# A nanobody against an Emiliania huxleyi START domain

The starting design is a nanobody that sits with its framework face against a helix of its target, a START domain-containing protein from Emiliania huxleyi. Its third binding loop, CDR3, reaches past that helix to neighbouring strands and loops.

Target: MDYVRDGYDLLAAQCREHVPAASVPDEVTFCDAHYRGDAPRPVPWRAALDEIFSDALAARPLLGVATAGWVVQGARDGVGFEYDGESGARNRRFRLTAHLECGPDALLSTLLEPELIGKLDPTTLCLRTLAVLEDGRDAGAALCHTVAKTGFPFRHRDFVDVTAWKRLPDGTVLQAARSCPTAAASLAPTAVRGVVEEWAYVLAPAAGGGTDLTLVSQTDLAGYMPTAVTNRRAAVSSQHSAQMVGPVLADYVRALERVTIARVQ

Starting design: QLQLVESGGGLVQAGGSLRLSCTASGSSFGMGWFRQGPGKEREFVAVINLVRGSTYYVDSVKGRFTISRDNAKNTLYLQMNSLKSEDTAVYYCAALVGLPPPEIYWGKGTRVTVSS

Residues are numbered sequentially along each chain, without an antibody numbering scheme. The binder's Phe34, Val47, Ala94, Leu96 and Ile104 gather around Met244 of the target helix. Farther along it, target Asp251 forms hydrogen bonds with Asn49 and Ser54 of the binder's CDR2. In CDR3, Pro100 and Pro101 rest on target Trp199.

Every structure and outcome here is computed rather than measured, so each verdict on binding is a prediction drawn from scoring a modelled interface. Each mutant is compared with the current lead, initially the starting design.

## The end of CDR3

The I104Y mutant is inferior by the score. Binder Ile104 lies against target Met244, whereas the tyrosine meets target Val236 and hydrogen-bonds to Ser241. Elsewhere, binder Leu96 loses target Val245, and the backbone bond between binder Ser27 and target Phe152 disappears. The new hydrogen bond apparently does not repay these losses.

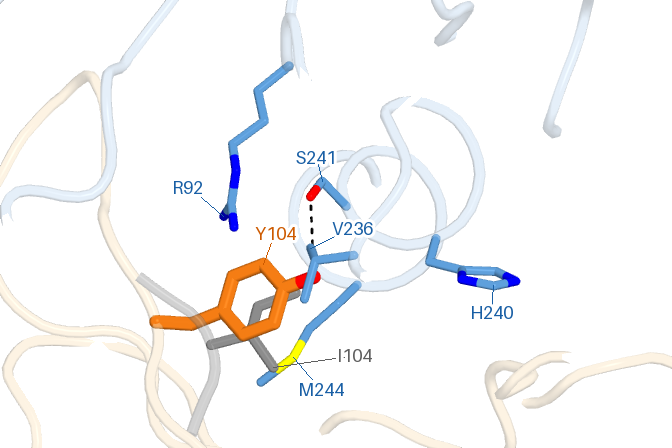
I104Y, with the old side chain in gray, the new one in orange, and target residues including Val236, Ser241 and Met244 in blue. These views use one predicted model apiece and draw its polar contacts as dashes; some don't hold up in repeat predictions, and the text doesn't count them.

Y105L scores about level with the current lead and is not kept. Binder Tyr105 covers a hydrophobic patch of target Phe154, Met225 and Val229, while leucine only grazes target Tyr224. The pose shifts, and new framework contacts with target Val236 and His240 may make up for the missing ring.

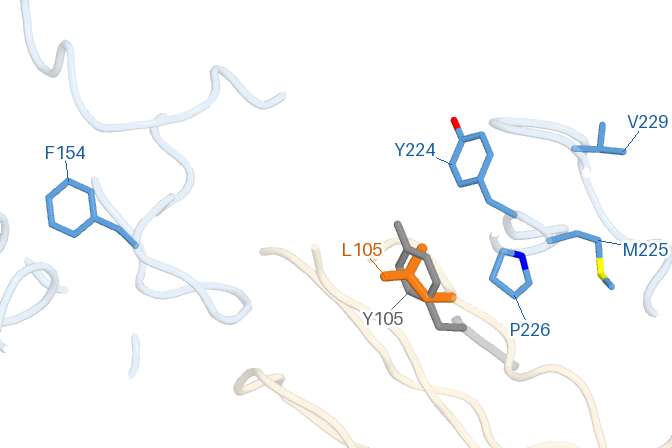
Y105L beside target Phe154, Tyr224, Met225 and Val229.

## CDR2 and the edge of the helix

R52V is superior by the score and becomes the current lead. Binder Arg52 rests against target Asp251, but also brings its positive charge close to target Arg258. Valine keeps the Asp251 contact without the charge, so relief of repulsion is a plausible explanation. The binder also resettles, with its Phe34 reaching target Ser241 and its Arg42 reaching target Val236. Later mutants carry R52V and start from these altered contacts.

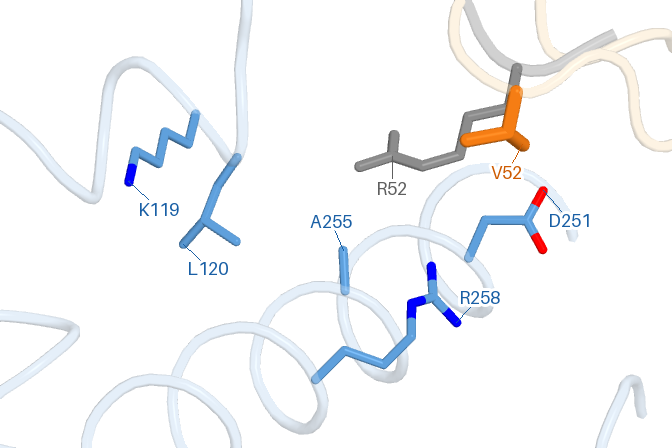
R52V near target Asp251, Ala255 and Arg258.

## The flanks of CDR3

With L96A, the design is inferior by the score. Binder Leu96 spans Met244, Val245 and Val248 on the target helix, but alanine only brushes Met244 and Val245, and the pose moves. The shorter side chain probably leaves this hydrophobic surface poorly covered.

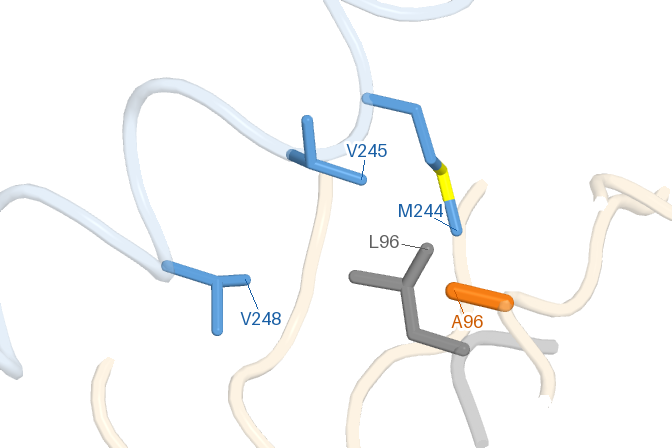
L96A facing target Met244, Val245 and Val248.

The score also rates Y105V inferior. In the current lead, binder Tyr105 lies against target Phe154 and Tyr224 and hydrogen-bonds to target Arg157. Valine has neither the reach nor the hydroxyl, and keeps just a faint contact with Tyr224. Leucine's neutral result may reflect its greater length, or its background, in which the tyrosine has no bond to Arg157 to lose.

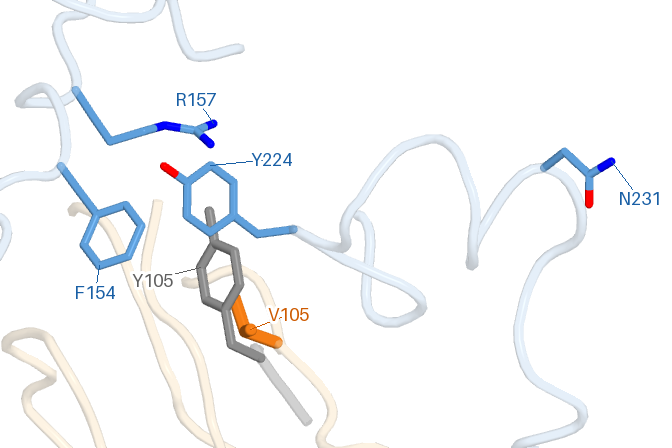
Y105V with target Phe154, Arg157 and Tyr224.

## CDR1 and the middle of the helix

G30R proves far inferior by the score. Binder Gly30 scarcely meets target Met244, while arginine forms a salt bridge with target Asp121 and leans on Val248. However, the pose shifts, binder Phe29 loses its own contact with Val248, and binder Phe34 leaves target Ser241. Making room for a long side chain here seems to cost more than the salt bridge returns.

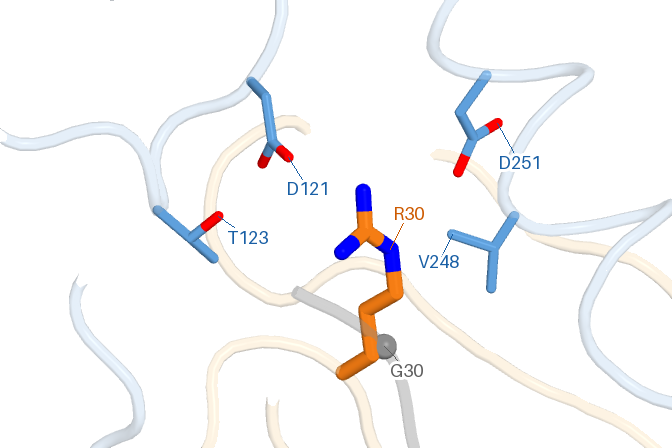
G30R among target Asp121, Thr123, Val248 and Asp251.

V47L, just before CDR2, is likewise far inferior by the score. Both side chains touch target Met244 and Pro247, so those contacts do not explain the drop. The binder does move, breaking the hydrogen bond from its Ser54 to target Asp251 and giving up contacts with target His240 and Ser241. Leucine's extra carbon and different branching may disturb a close fit.

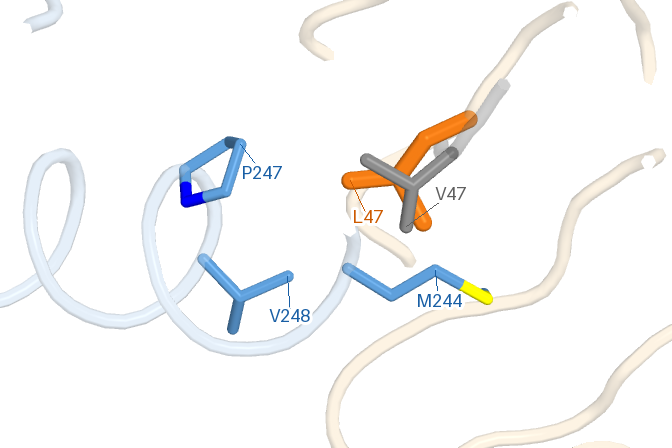
V47L against target Met244, Pro247 and Val248.

F29L leaves the score essentially unchanged, and the current lead stays. Binder Phe29, in CDR1, contacts target Asp121 and Val248, whereas leucine settles on target Thr123 in a shifted pose. An aromatic ring appears dispensable here.

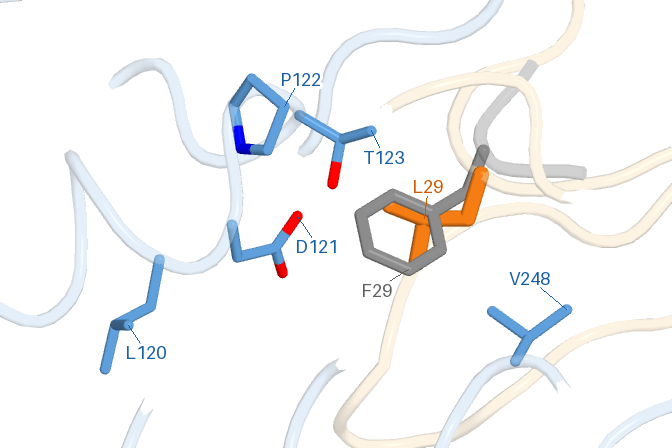
F29L near target Asp121, Thr123 and Val248.

## The base and tip of CDR3

The A94M mutant is far inferior by the score. Binder Ala94, at the base of CDR3, touches target Met244. With methionine, the complex cannot be modelled reliably, so there are no new contacts to interpret and the cause remains open.

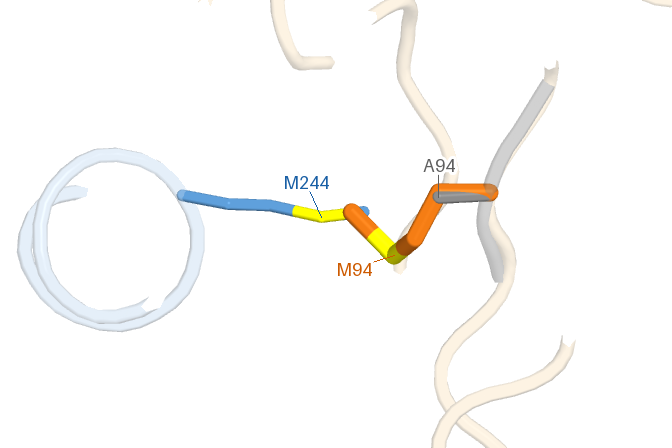
A94M laid onto the earlier design's pose, beside target Met244.

For L99F the score is about the same, and leucine is retained. In the current lead, binder Leu99 only skims target Asp121, Thr124 and Tyr252. Phenylalanine, in a shifted pose, is similarly loose against target Asp121, Ala148 and Phe159. Neither fits closely, which may be why the exchange matters little.

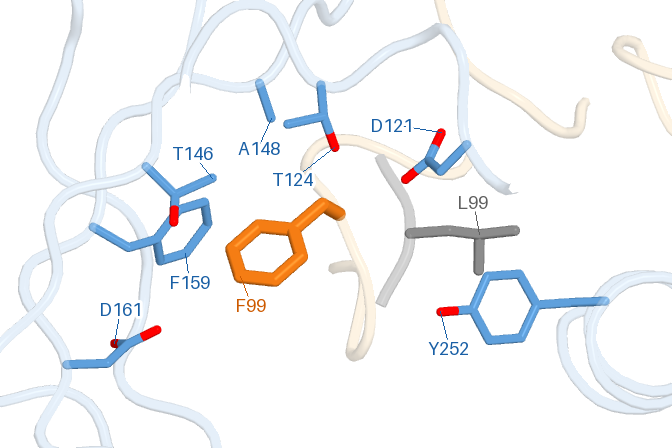
L99F among target Asp121, Thr124, Ala148, Phe159 and Tyr252.

## Contacts with the target's strands

Y56R, just after CDR2, comes out far inferior by the score. Binder Tyr56 touches both Phe81 on a target strand and Pro247 on the target helix, while arginine keeps only Pro247. Binder Ile104 and Trp106 also lose hydrogen bonds to the target backbone at Tyr224 and Ala222. A flexible, charged side chain is probably a poor replacement for a flat ring between nonpolar partners.

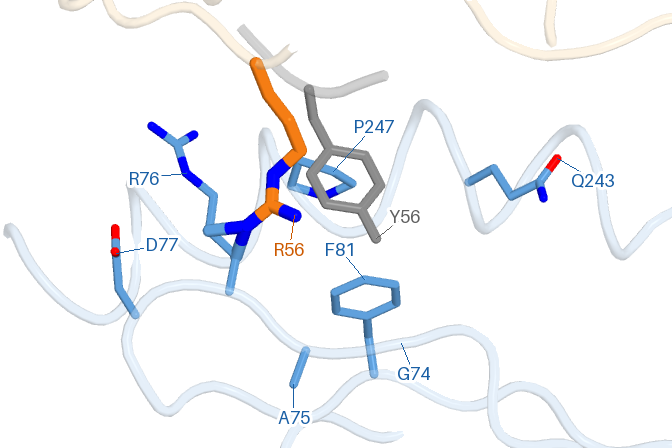
Y56R with target Arg76, Phe81 and Pro247.

P100R is superior by the score, making R52V+P100R the current lead. Binder Pro100 contacts target Trp199 and Tyr252, while arginine keeps Trp199 and forms no salt bridge. Its neighbours rearrange: binder Pro101 trades target Trp199 for Phe159, and binder Pro102 gains target Phe94 and Thr219. Removing proline's backbone constraint may let the loop settle against the strands. Arginine can also interact favorably with an aromatic ring, and this mutant does not separate the two effects.

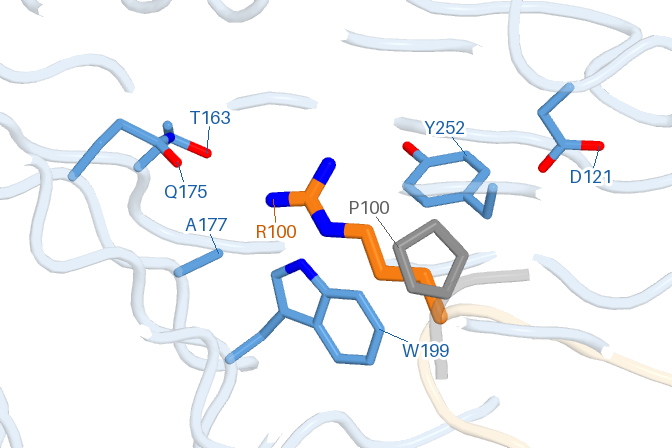
P100R near target Asp121, Trp199 and Tyr252.

## Around target Met244 and Val248

A94F roughly ties with the current lead by the score and is not carried forward. Like alanine, the binder's new phenylalanine touches target Met244. Binder Val47 loses that residue, while binder Tyr56 gains target Phe81 and a hydrogen bond to the backbone of Gln73. Since a large ring is tolerated, bulk alone cannot readily explain A94M. Side-chain shape, or the presence of P100R, may matter.

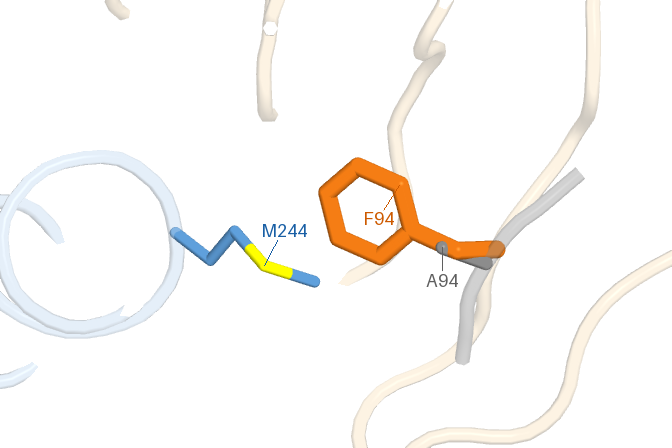
A94F beside target Met244.

By the score, G30E is far inferior. Glycine's light touch on target Met244 gives way to a complex with no dependable pose. The contacts therefore offer no explanation, but poor results with both charges suggest that binder position 30 has little room, or needs glycine's backbone freedom.

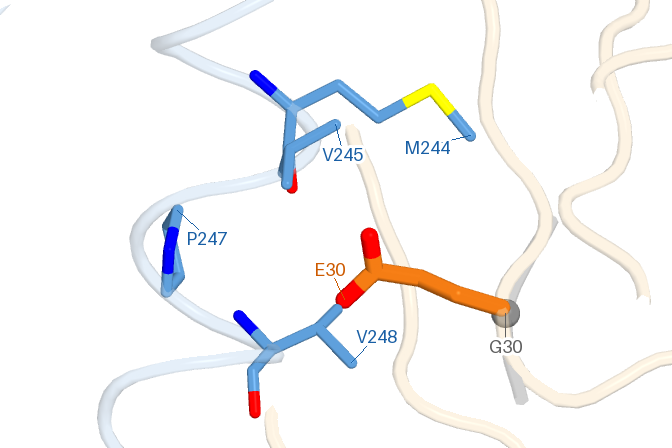
G30E laid onto the earlier design's pose, with target Met244, Pro247 and Val248.

F29Y makes no appreciable difference to the score, so phenylalanine stays. Both rings contact target Asp121, Thr123 and Val248, and the added hydroxyl finds no hydrogen bond across the interface. Binder Val97 and Tyr105 pick up target Phe154 without evident benefit.

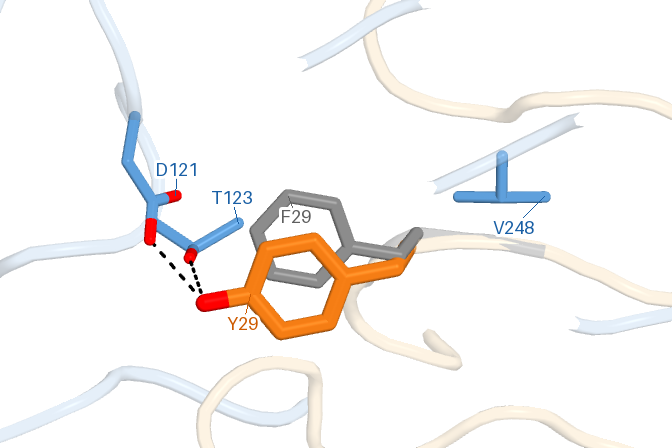
F29Y against target Asp121, Thr123 and Val248.

## CDR3 beside target Phe159

P101Y is on a par with the current lead by the score and is not adopted. Binder Pro101 touches target Phe159 and Val196. Tyrosine keeps both, reaches target Trp199 and hydrogen-bonds to target Asp161. Meanwhile, binder Pro102 loses target Phe94 and Thr219, and binder Tyr105 loses its bond to target Arg157. The gains and losses appear to cancel.

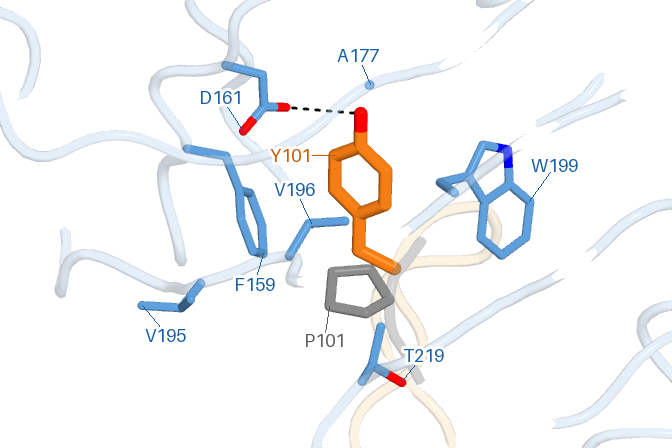
P101Y among target Phe159, Asp161, Val196 and Trp199.

## The whole interface

The best design overall is R52V+P100R. It is far superior to the start by the score, and its interface is predicted with confidence.

Final design: QLQLVESGGGLVQAGGSLRLSCTASGSSFGMGWFRQGPGKEREFVAVINLVVGSTYYVDSVKGRFTISRDNAKNTLYLQMNSLKSEDTAVYYCAALVGLRPPEIYWGKGTRVTVSS

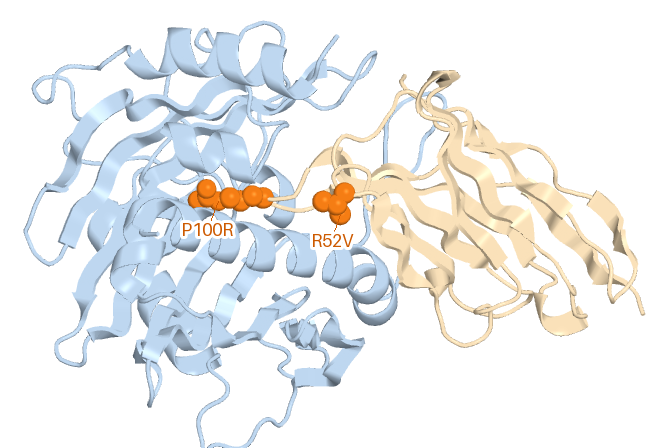
The final complex, with the target in pale blue, the binder in pale orange, and the R52V+P100R side chains as orange spheres.

The predictions favor a close, nonpolar fit along the target helix from Met244 to Val248. On the binder, that means a compact valine at 47, leucine's reach at 96, an aromatic ring at 56 and glycine at 30. Near target Asp251, they favor keeping the hydrogen bonds from binder Asn49 and Ser54, with a neutral valine at 52 in place of a positive charge beside target Arg258.

In CDR3, the preferred arrangement puts Arg100 on target Trp199, with Pro101 and Pro102 against the target's strands. Binder Glu103 and Tyr105 engage target Arg157 through a salt bridge and a hydrogen bond, while binder Ile104 and Trp106 pair with the backbone of target Tyr224. Binder positions 29, 99 and 101 accept the nonpolar or aromatic alternatives tried, without clear gain.

The predictions disfavor long charged side chains at binder position 30, leucine at 47, arginine at 56, methionine at 94, alanine at 96, tyrosine at 104 and valine at 105. They also caution against adding a salt bridge or hydrogen bond at the expense of the surrounding packing.